The target is a ribosomal protein L7Ae/L30e/S12e/Gadd45 domain-containing protein from Thermoprotei, possibly just one domain of it.

Target sequence: MVRGMSWYVNYLANTLRRKYGVLGRVAARYVKAGFSVRVLKDVIVAQGKGMKYVITAAENPKEAVRLGSRVIEVAGKLGGVPVVALYGRARWGPIIGELRGIGVRVKLVRG

Starting minibinder sequence: EEEEEEEDFNGFAMSFVLEDEDDSRIRMTVRPSKSGKYNVTLQVFQGDESASMSAVLSQRGAAKLFDFVLSGKSFDRDAYFRFLRRLSRQ

Predicted complex (target, then binder):
């Protein structure tokens, strides 16, 4: 964490968790890792360390592939790396390969 | 070291962008400043127009601005900039 910014980073992370549900909790992790974040309707954009990630969050396997396809489209428009965060304790194993097969980076987030 | 200038805070800035349904966006960028204060830039984008204002704020002032931005129901650029200017006097 950068000195002098720890208060702001924590304040922003806590606000994201409170206001934006699961997507906000995922965004808060990027903020704490030093990324700037942009909140859109169904994705976040995290930028920093020479990278631009476009992230959505799935809470169950049924929606994960659809969200993966959506985030690929959005990341293409924004010029970023598409990411699906798999949030929670669902059985993700069967879906991880499918997501990677369509070109999405997968991140497991237990919460 | 003197090669680590005070303005090297340009190497770290945290931005938060909130986008509304009508393609209006507010970007709040915060950088550390001297004496425990913060350089805050507020950018408002509405359609093809954009405008920005910067100020040096205390920690309390930055928090108030952040809460004000998140509590807004509309992206009224003049209201945001008037509020930022008021906070800069505290």
């Amino acid at each position: 964490m950068v000195r002098g910014m720890s208060w702001y980073v924590n304040y922003l992370a806590n606000t994201l968790r409170r206001k934006y549900g699961v997507l906000g909790r995922v965004a808060a992790r990027y903020v704490k890792a030093g990324f700037s974040v942009r909140v859109l309707k169904d994705v976040i954009v995290a930028q920093g360390k020479g990278m631009k990630y476009v992230i959505t969050a799935a809470e169950n396997p049924k929606e994960a592939v659809r969200l993966g396809s959506r985030v690929i489209e959005v990341a293409g428009k924004l010029g970023g790396v598409p990411v699906v965060a798999l949030y929670g304790r669902a059985r993700w194993g069967p879906i991880i390969g499918e997501l990677r097969g369509i070109g999405v980076r997968v991140k497991l987030v237990r919460g | 070291e003197e090669e680590e200038e005070e303005e090297d805070f340009n190497g770290f800035a945290m931005s938060f962008v909130l986008e509304d349904e009508d393609d209006s966006r507010i970007r709040m960028t915060v950088r550390p400043s001297k004496s425990g204060k913060y350089n805050v830039t507020l950018q408002v984008f509405q359609g093809d127009e954009s405008a920005s204002m910067s100020a040096v704020l205390s920690q309390r002032g930055a928090a108030k601005l952040f809460d004000f931005v998140l509590s807004g129901k509309s992206f009224d650029r003049d209201a945001y900039f008037r509020f930022l200017r008021r906070l800069s006097r505290q």

Every structure and outcome here is computed, and none has been measured in an experiment.

Q: The binder's Phe12, in a loop, rests against the target's Val2 and Met5. Is predicted binding worse or better with Phe12→Trp?

A: Neither; it is about unchanged, so the starting design remains the parent. Trp12 makes no lasting contact with the target, and the pose shifts. This loop contact may contribute little, or the shift may compensate for its loss.

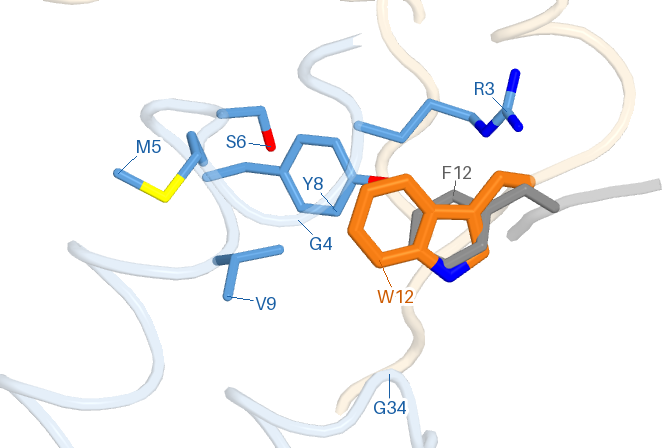
Phe12→Trp near the target's Val2-adjacent stretch of Arg3 to Ser6 and its Tyr8, with the old side chain gray, the new one orange and target residues blue. Here and below, any dashes link polar atoms that lie close in one sampled model; the text goes by what most predictions agree on, which may be fewer bonds.

Q: Ser15, in the binder's first strand, hydrogen-bonds through its backbone to the target's Ser36 and pairs with the backbone of Val37. Is the binder predicted to bind better with Ser15→Gly?

A: No, worse. The variant has no reliable modelled pose. Glycine's flexibility may loosen a strand that must stay extended to pair with the target.

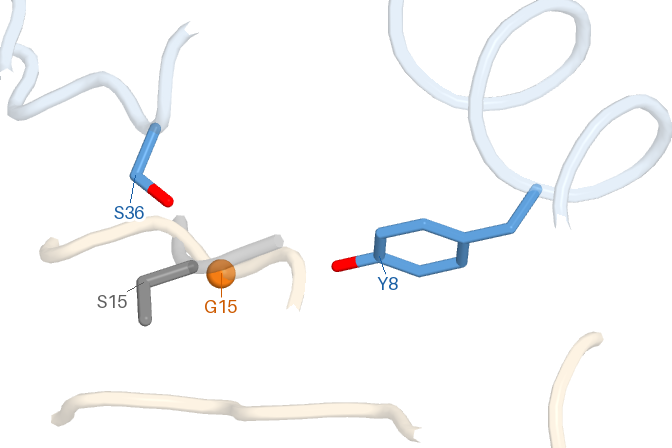
Ser15→Gly, with the target's Tyr8 and Ser36.

Q: Leu70, in the binder's second helix, touches the target's Thr15. Could you check whether Leu70→Met gives the target a stronger predicted partner than the parent?

A: Yes, a much stronger one, and it becomes the parent. Met70 keeps Thr15, reaches the target's Tyr20 and hydrogen-bonds through its backbone to Lys19, though the binder's Phe16 loses touch with the target's Val39. The longer, flexible side chain probably extends the interface along the target's helix.

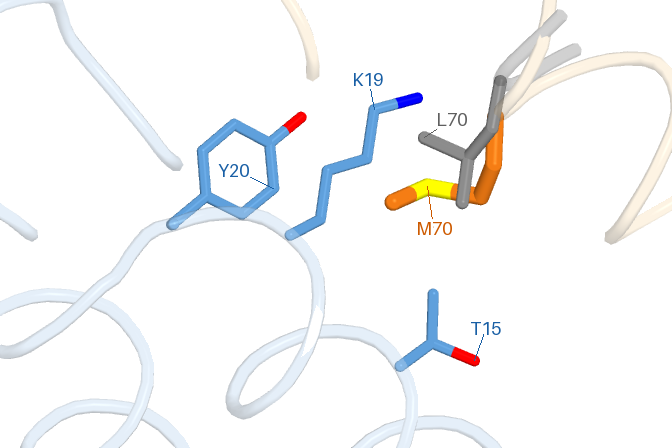
Leu70→Met, with the target's Thr15, Lys19 and Tyr20.

Q: The binder's Ser15 bonds to the target's Ser36 and Val37. Is predicted binding increased, decreased or unchanged by Ser15→Gln?

A: Greatly decreased. The pairing with Val37 survives but the bond to Ser36 goes, while the binder's Phe12 picks up the target's Gly34. Taken with the glycine result, this suggests a need for a small side chain that still supports the strand.

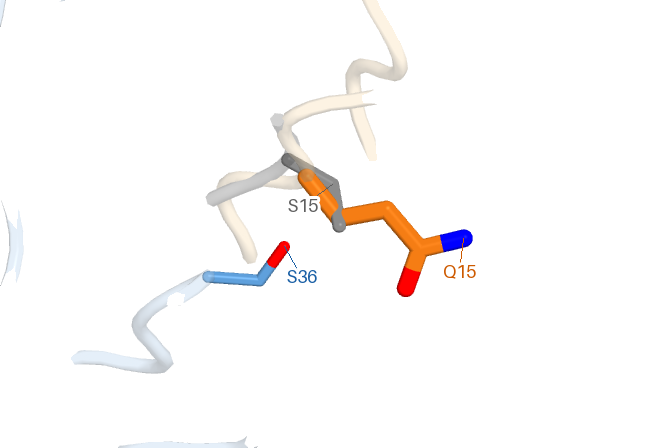
Ser15→Gln, with the target's Ser36.

Q: Gln59, in the binder's second helix, lies against the target's Trp7. Is Gln59→Arg predicted to be affinity-enhancing, affinity-reducing or affinity-neutral?

A: Affinity-neutral, so the parent stays. Arg59 also lies against Trp7. Both side chains have a hydrocarbon stem that can cover the ring, which may make them interchangeable.

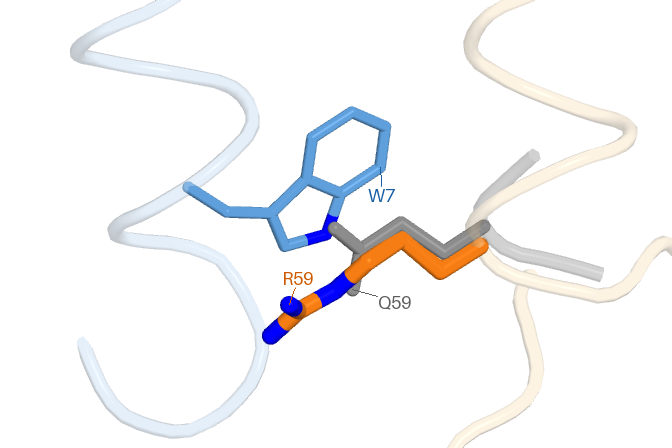
Gln59→Arg, with the target's Trp7.

Q: Asp67, on the same binder helix, touches and hydrogen-bonds to the target's Tyr11. Is modelled binding worse or better with Asp67→Asn?

A: Neither, and the swap is not kept. Asn67 only grazes Tyr11, while the binder's Phe16 gains contact with the target's Tyr8. Neither the charge nor the hydrogen bond seems essential when the replacement is similar in size.

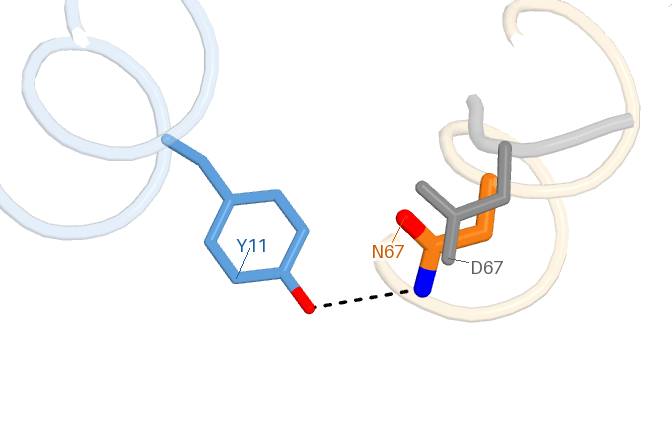
Asp67→Asn, with the target's Tyr11.

Q: Val17, in the binder's first strand, pairs with the backbone of the target's Val37 and Val39 and touches Arg38. Is the binder expected to bind better with Val17→Thr?

A: Yes, better, and this is the new parent. The contacts are the same, so they do not explain the gain. Threonine keeps valine's branched, strand-friendly shape, and its hydroxyl may better suit the polar surroundings of Arg38.

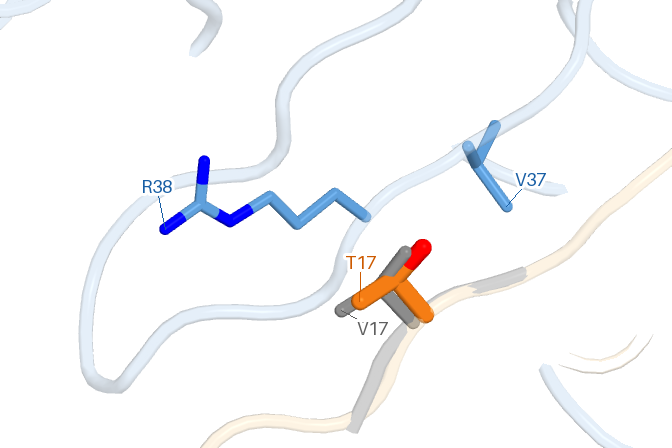
Val17→Thr, with the target's Val37 and Arg38.

Q: Arg31, in the binder's second strand, just brushes the target's Met5. Would Arg31→Phe give the target a stronger predicted partner than the parent?

A: No, a much weaker one. Phe31 likewise only brushes Met5. The binder's Met14 loses the target's Leu12, and its Phe16 gains the target's Val37. These small changes do not readily explain so large a drop, which may arise within the binder's own sheet.

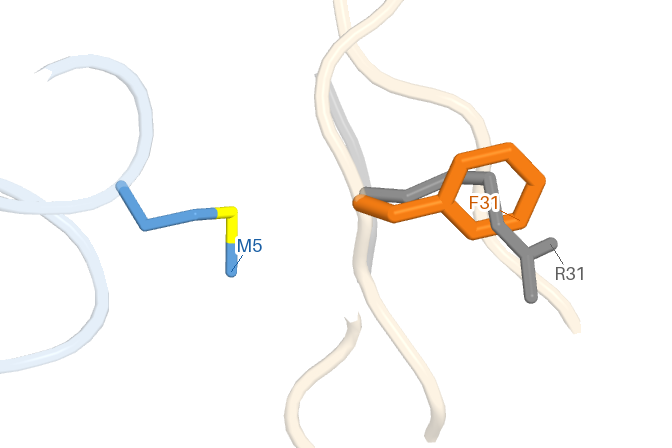
Arg31→Phe, with the target's Met5.

Q: The binder's neighbouring Val30 sits against the target's Met5 and Tyr8. Classify the predicted effect of Val30→Met on binding as increased, decreased or unchanged.

A: Sharply decreased. Met30 keeps Tyr8 but trades Met5 for Trp7. The binder's Phe12 and Tyr38 also lose the target's Met5, and its Met14 loses Leu12. The longer side chain probably displaces the start of the target's helix from a snug fit.

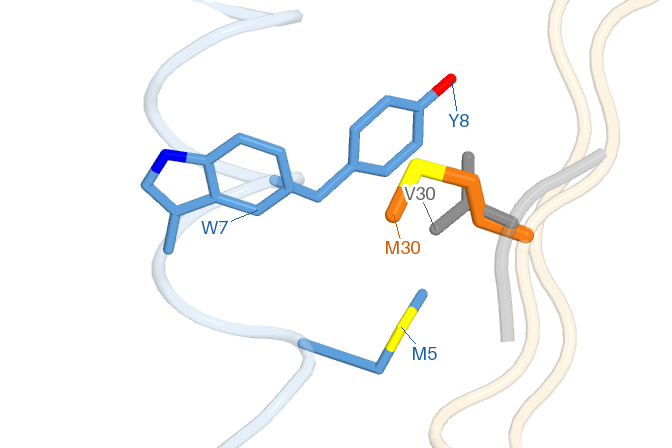
Val30→Met, with the target's Met5, Trp7 and Tyr8.

Q: The binder's Gln59 touches the target's Trp7. Categorise the predicted effect of Gln59→Glu: affinity-enhancing, affinity-reducing or affinity-neutral.

A: Strongly affinity-reducing, even though Glu59 keeps the contact and adds a hydrogen bond to Trp7. The binder's Phe16 gains the target's Leu16, Val37 and Val39, but its Phe12 loses Met5 and its Met14 loses Leu12 and Val31. Since glutamine and arginine both suit this position, negative charge beside the electron-rich ring is a plausible cause.

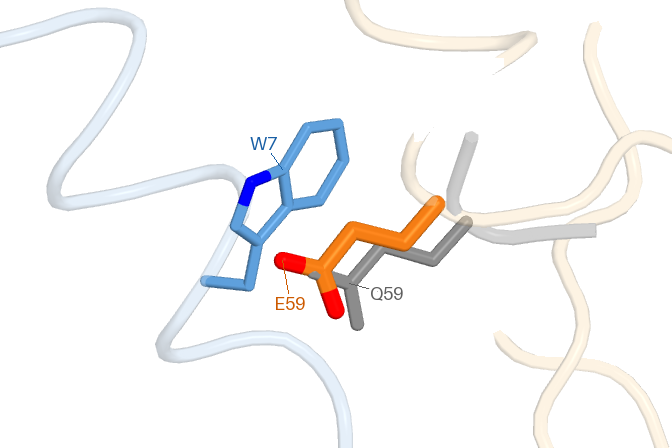
Gln59→Glu, with the target's Trp7.

Q: The binder's Thr17 pairs with the target's Val37 and Val39 and touches Arg38. Is predicted binding worse or better with Thr17→Arg?

A: Much worse, and the variant cannot be placed on the target with confidence. Arginine would bring positive charge next to the target's Arg38, which already has the binder's Arg25 nearby. It also lacks the branched shape that valine and threonine share.

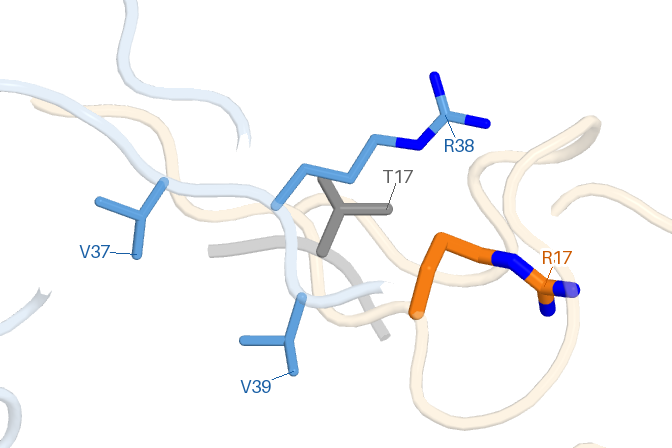
Thr17→Arg laid onto the parent's pose, with the target's Val37, Arg38 and Val39.

Q: Ala62, in the binder's second helix, touches the target's Trp7. Does the binder bind better in the model with Ala62→Tyr?

A: No, far worse. Tyr62 touches the target's Trp7, Tyr8 and Tyr11 and hydrogen-bonds to the backbone of Tyr8. Elsewhere, the binder's Phe12 trades Val2 and Met5 for a hydrogen bond to Tyr8, its Met14 loses Tyr8, and its Phe16 gains Val37 and Val39. The ring seems to win its contacts by wedging the target's helix out of place.

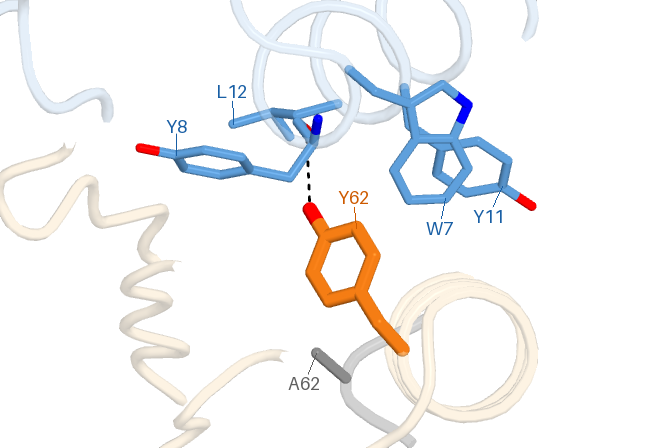
Ala62→Tyr, with the target's Trp7, Tyr8, Tyr11 and Leu12.

Q: Ala13, in a binder loop, scarcely reaches the target's Ser36. Can you check whether Ala13→Gln makes a stronger predicted partner than the parent?

A: No, an equivalent one, so the parent stays. Gln13 is just as marginal a contact for Ser36, and its extra length probably extends into solvent.

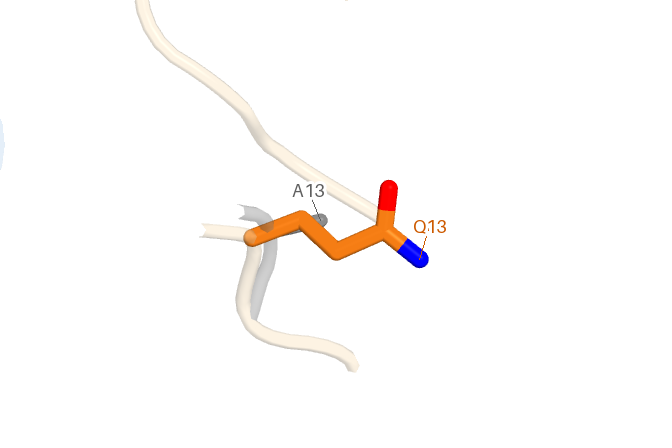
Ala13→Gln, with no target residue close enough to be drawn.

Q: Phe16, in the binder's first strand, rests on the target's Leu12. Is computed binding increased, decreased or unchanged by Phe16→Leu?

A: Increased, and the variant becomes the parent. The binder's Leu16 keeps the contact with Leu12, and its Met70 again meets the target's Tyr20, a contact that had lapsed. A smaller hydrophobic side chain may let the two surfaces settle together more easily.

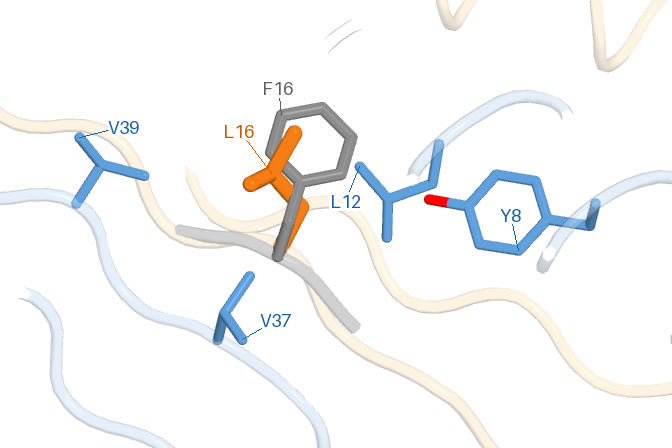
Phe16→Leu, with the target's Tyr8, Leu12, Val37 and Val39.

Q: Pro32, in the binder's second strand, touches the target's Met5. Is Pro32→Phe expected to be affinity-enhancing, affinity-reducing or affinity-neutral?

A: Strongly affinity-reducing. Phe32 spreads over the target's Val2, Gly4, Met5 and Tyr8, and the binder's Met28 gains Tyr8. However, the binder's Met14, Tyr38 and Ala62 lose the target's Leu12, Met5 and Trp7, respectively. Bulk here probably disturbs the wider fit, and losing proline's rigidity may add to the cost.

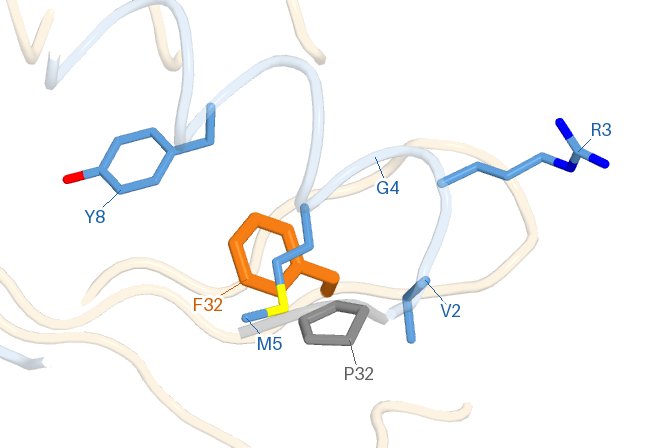
Pro32→Phe, with the target's Val2, Arg3, Gly4, Met5 and Tyr8.

Q: Tyr38, in the binder's third strand, touches the target's Gly4, Met5 and Trp7, and hydrogen-bonds to Trp7 and the backbone of Gly4. Is modelled binding worse or better with Tyr38→Phe?

A: Neither, so tyrosine stays. Phe38 loses both hydrogen bonds but touches the same residues, suggesting that the ring matters more than its hydroxyl.

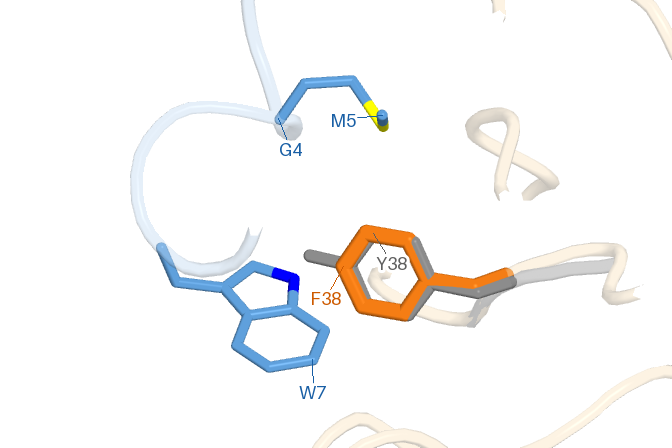
Tyr38→Phe, with the target's Gly4, Met5 and Trp7.

Q: The binder's Asp67 touches and hydrogen-bonds to the target's Tyr11. Is the binder predicted to bind better with Asp67→Tyr?

A: No, much worse, and no dependable pose emerges. Asparagine was tolerated, so the lost charge or hydrogen bond is an unlikely cause. More probably, a large ring has no room beside Tyr11.

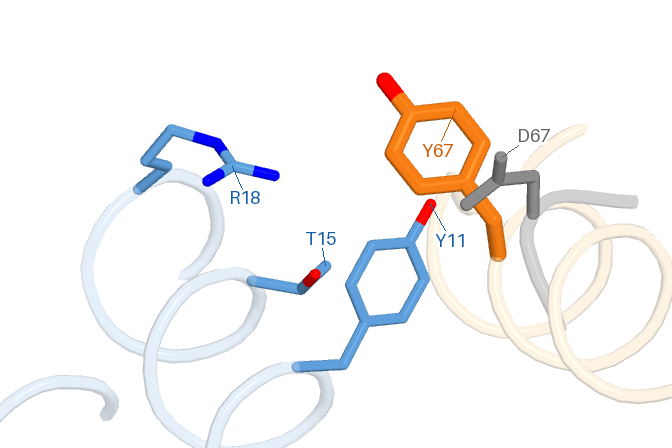
Asp67→Tyr laid onto the parent's pose, with the target's Tyr11, Thr15 and Arg18.

Q: Ser88, in the binder's third helix, has no persistent contact with the target. Would Ser88→Ala give the target a stronger predicted partner than the parent?

A: No, an equivalent one, and it is not kept. Ala88 also stays off the interface, so any help it gives the helix does not show in predicted binding.

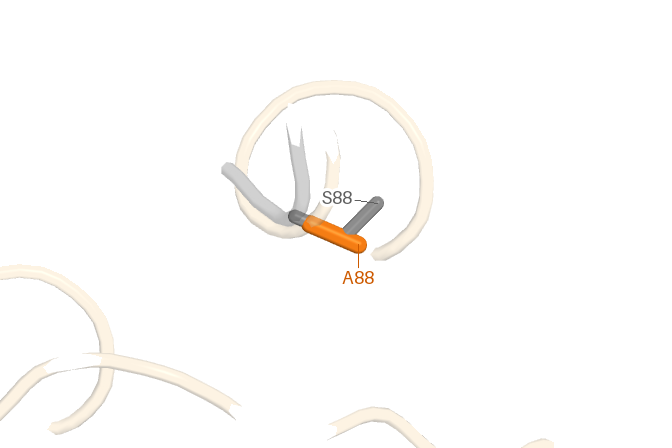
Ser88→Ala, with no target residue close enough to be drawn.

The best design carries Leu70→Met + Val17→Thr + Phe16→Leu. It is predicted to bind far better than the starting design, with a confidently modelled interface.

Final sequence: EEEEEEEDFNGFAMSLTLEDEDDSRIRMTVRPSKSGKYNVTLQVFQGDESASMSAVLSQRGAAKLFDFVMSGKSFDRDAYFRFLRRLSRQ

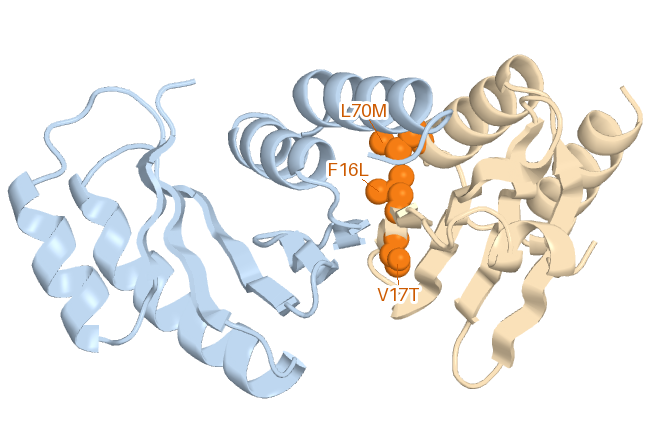
The whole final complex, with the target pale blue, the binder pale orange and the side chains that differ from the start as orange spheres.

The predictions favor a binder that pairs a strand with the target's Val37 to Val39 while cupping its helix from Met5 to Tyr20. On that binder strand, they favor serine at 15, leucine over phenylalanine at 16 and a small, branched, polar threonine at 17. The binder's Met14 meets a hydrophobic patch including the target's Tyr8, Leu12 and Val31, and its Glu19 forms a salt bridge with Arg38, though neither position was varied.

Against the target's helix, the predictions favor compact binder residues at 30, 32 and 62, and accept either tyrosine or phenylalanine at 38. Glutamine or arginine suits 59, beside the target's Trp7, and a small polar residue suits 67, beside Tyr11. The binder's unvaried Ala63 and Phe66 also line this surface. Extra reach pays at 70, where methionine extends toward the target's Lys19 and Tyr20.

The predictions disfavor glycine or glutamine at binder position 15, arginine at 17, glutamate at 59, methionine at 30, and aromatic rings at 31, 32, 62 or 67. A swap that adds contacts of its own can still lower predicted binding, apparently by unsettling the fit around it.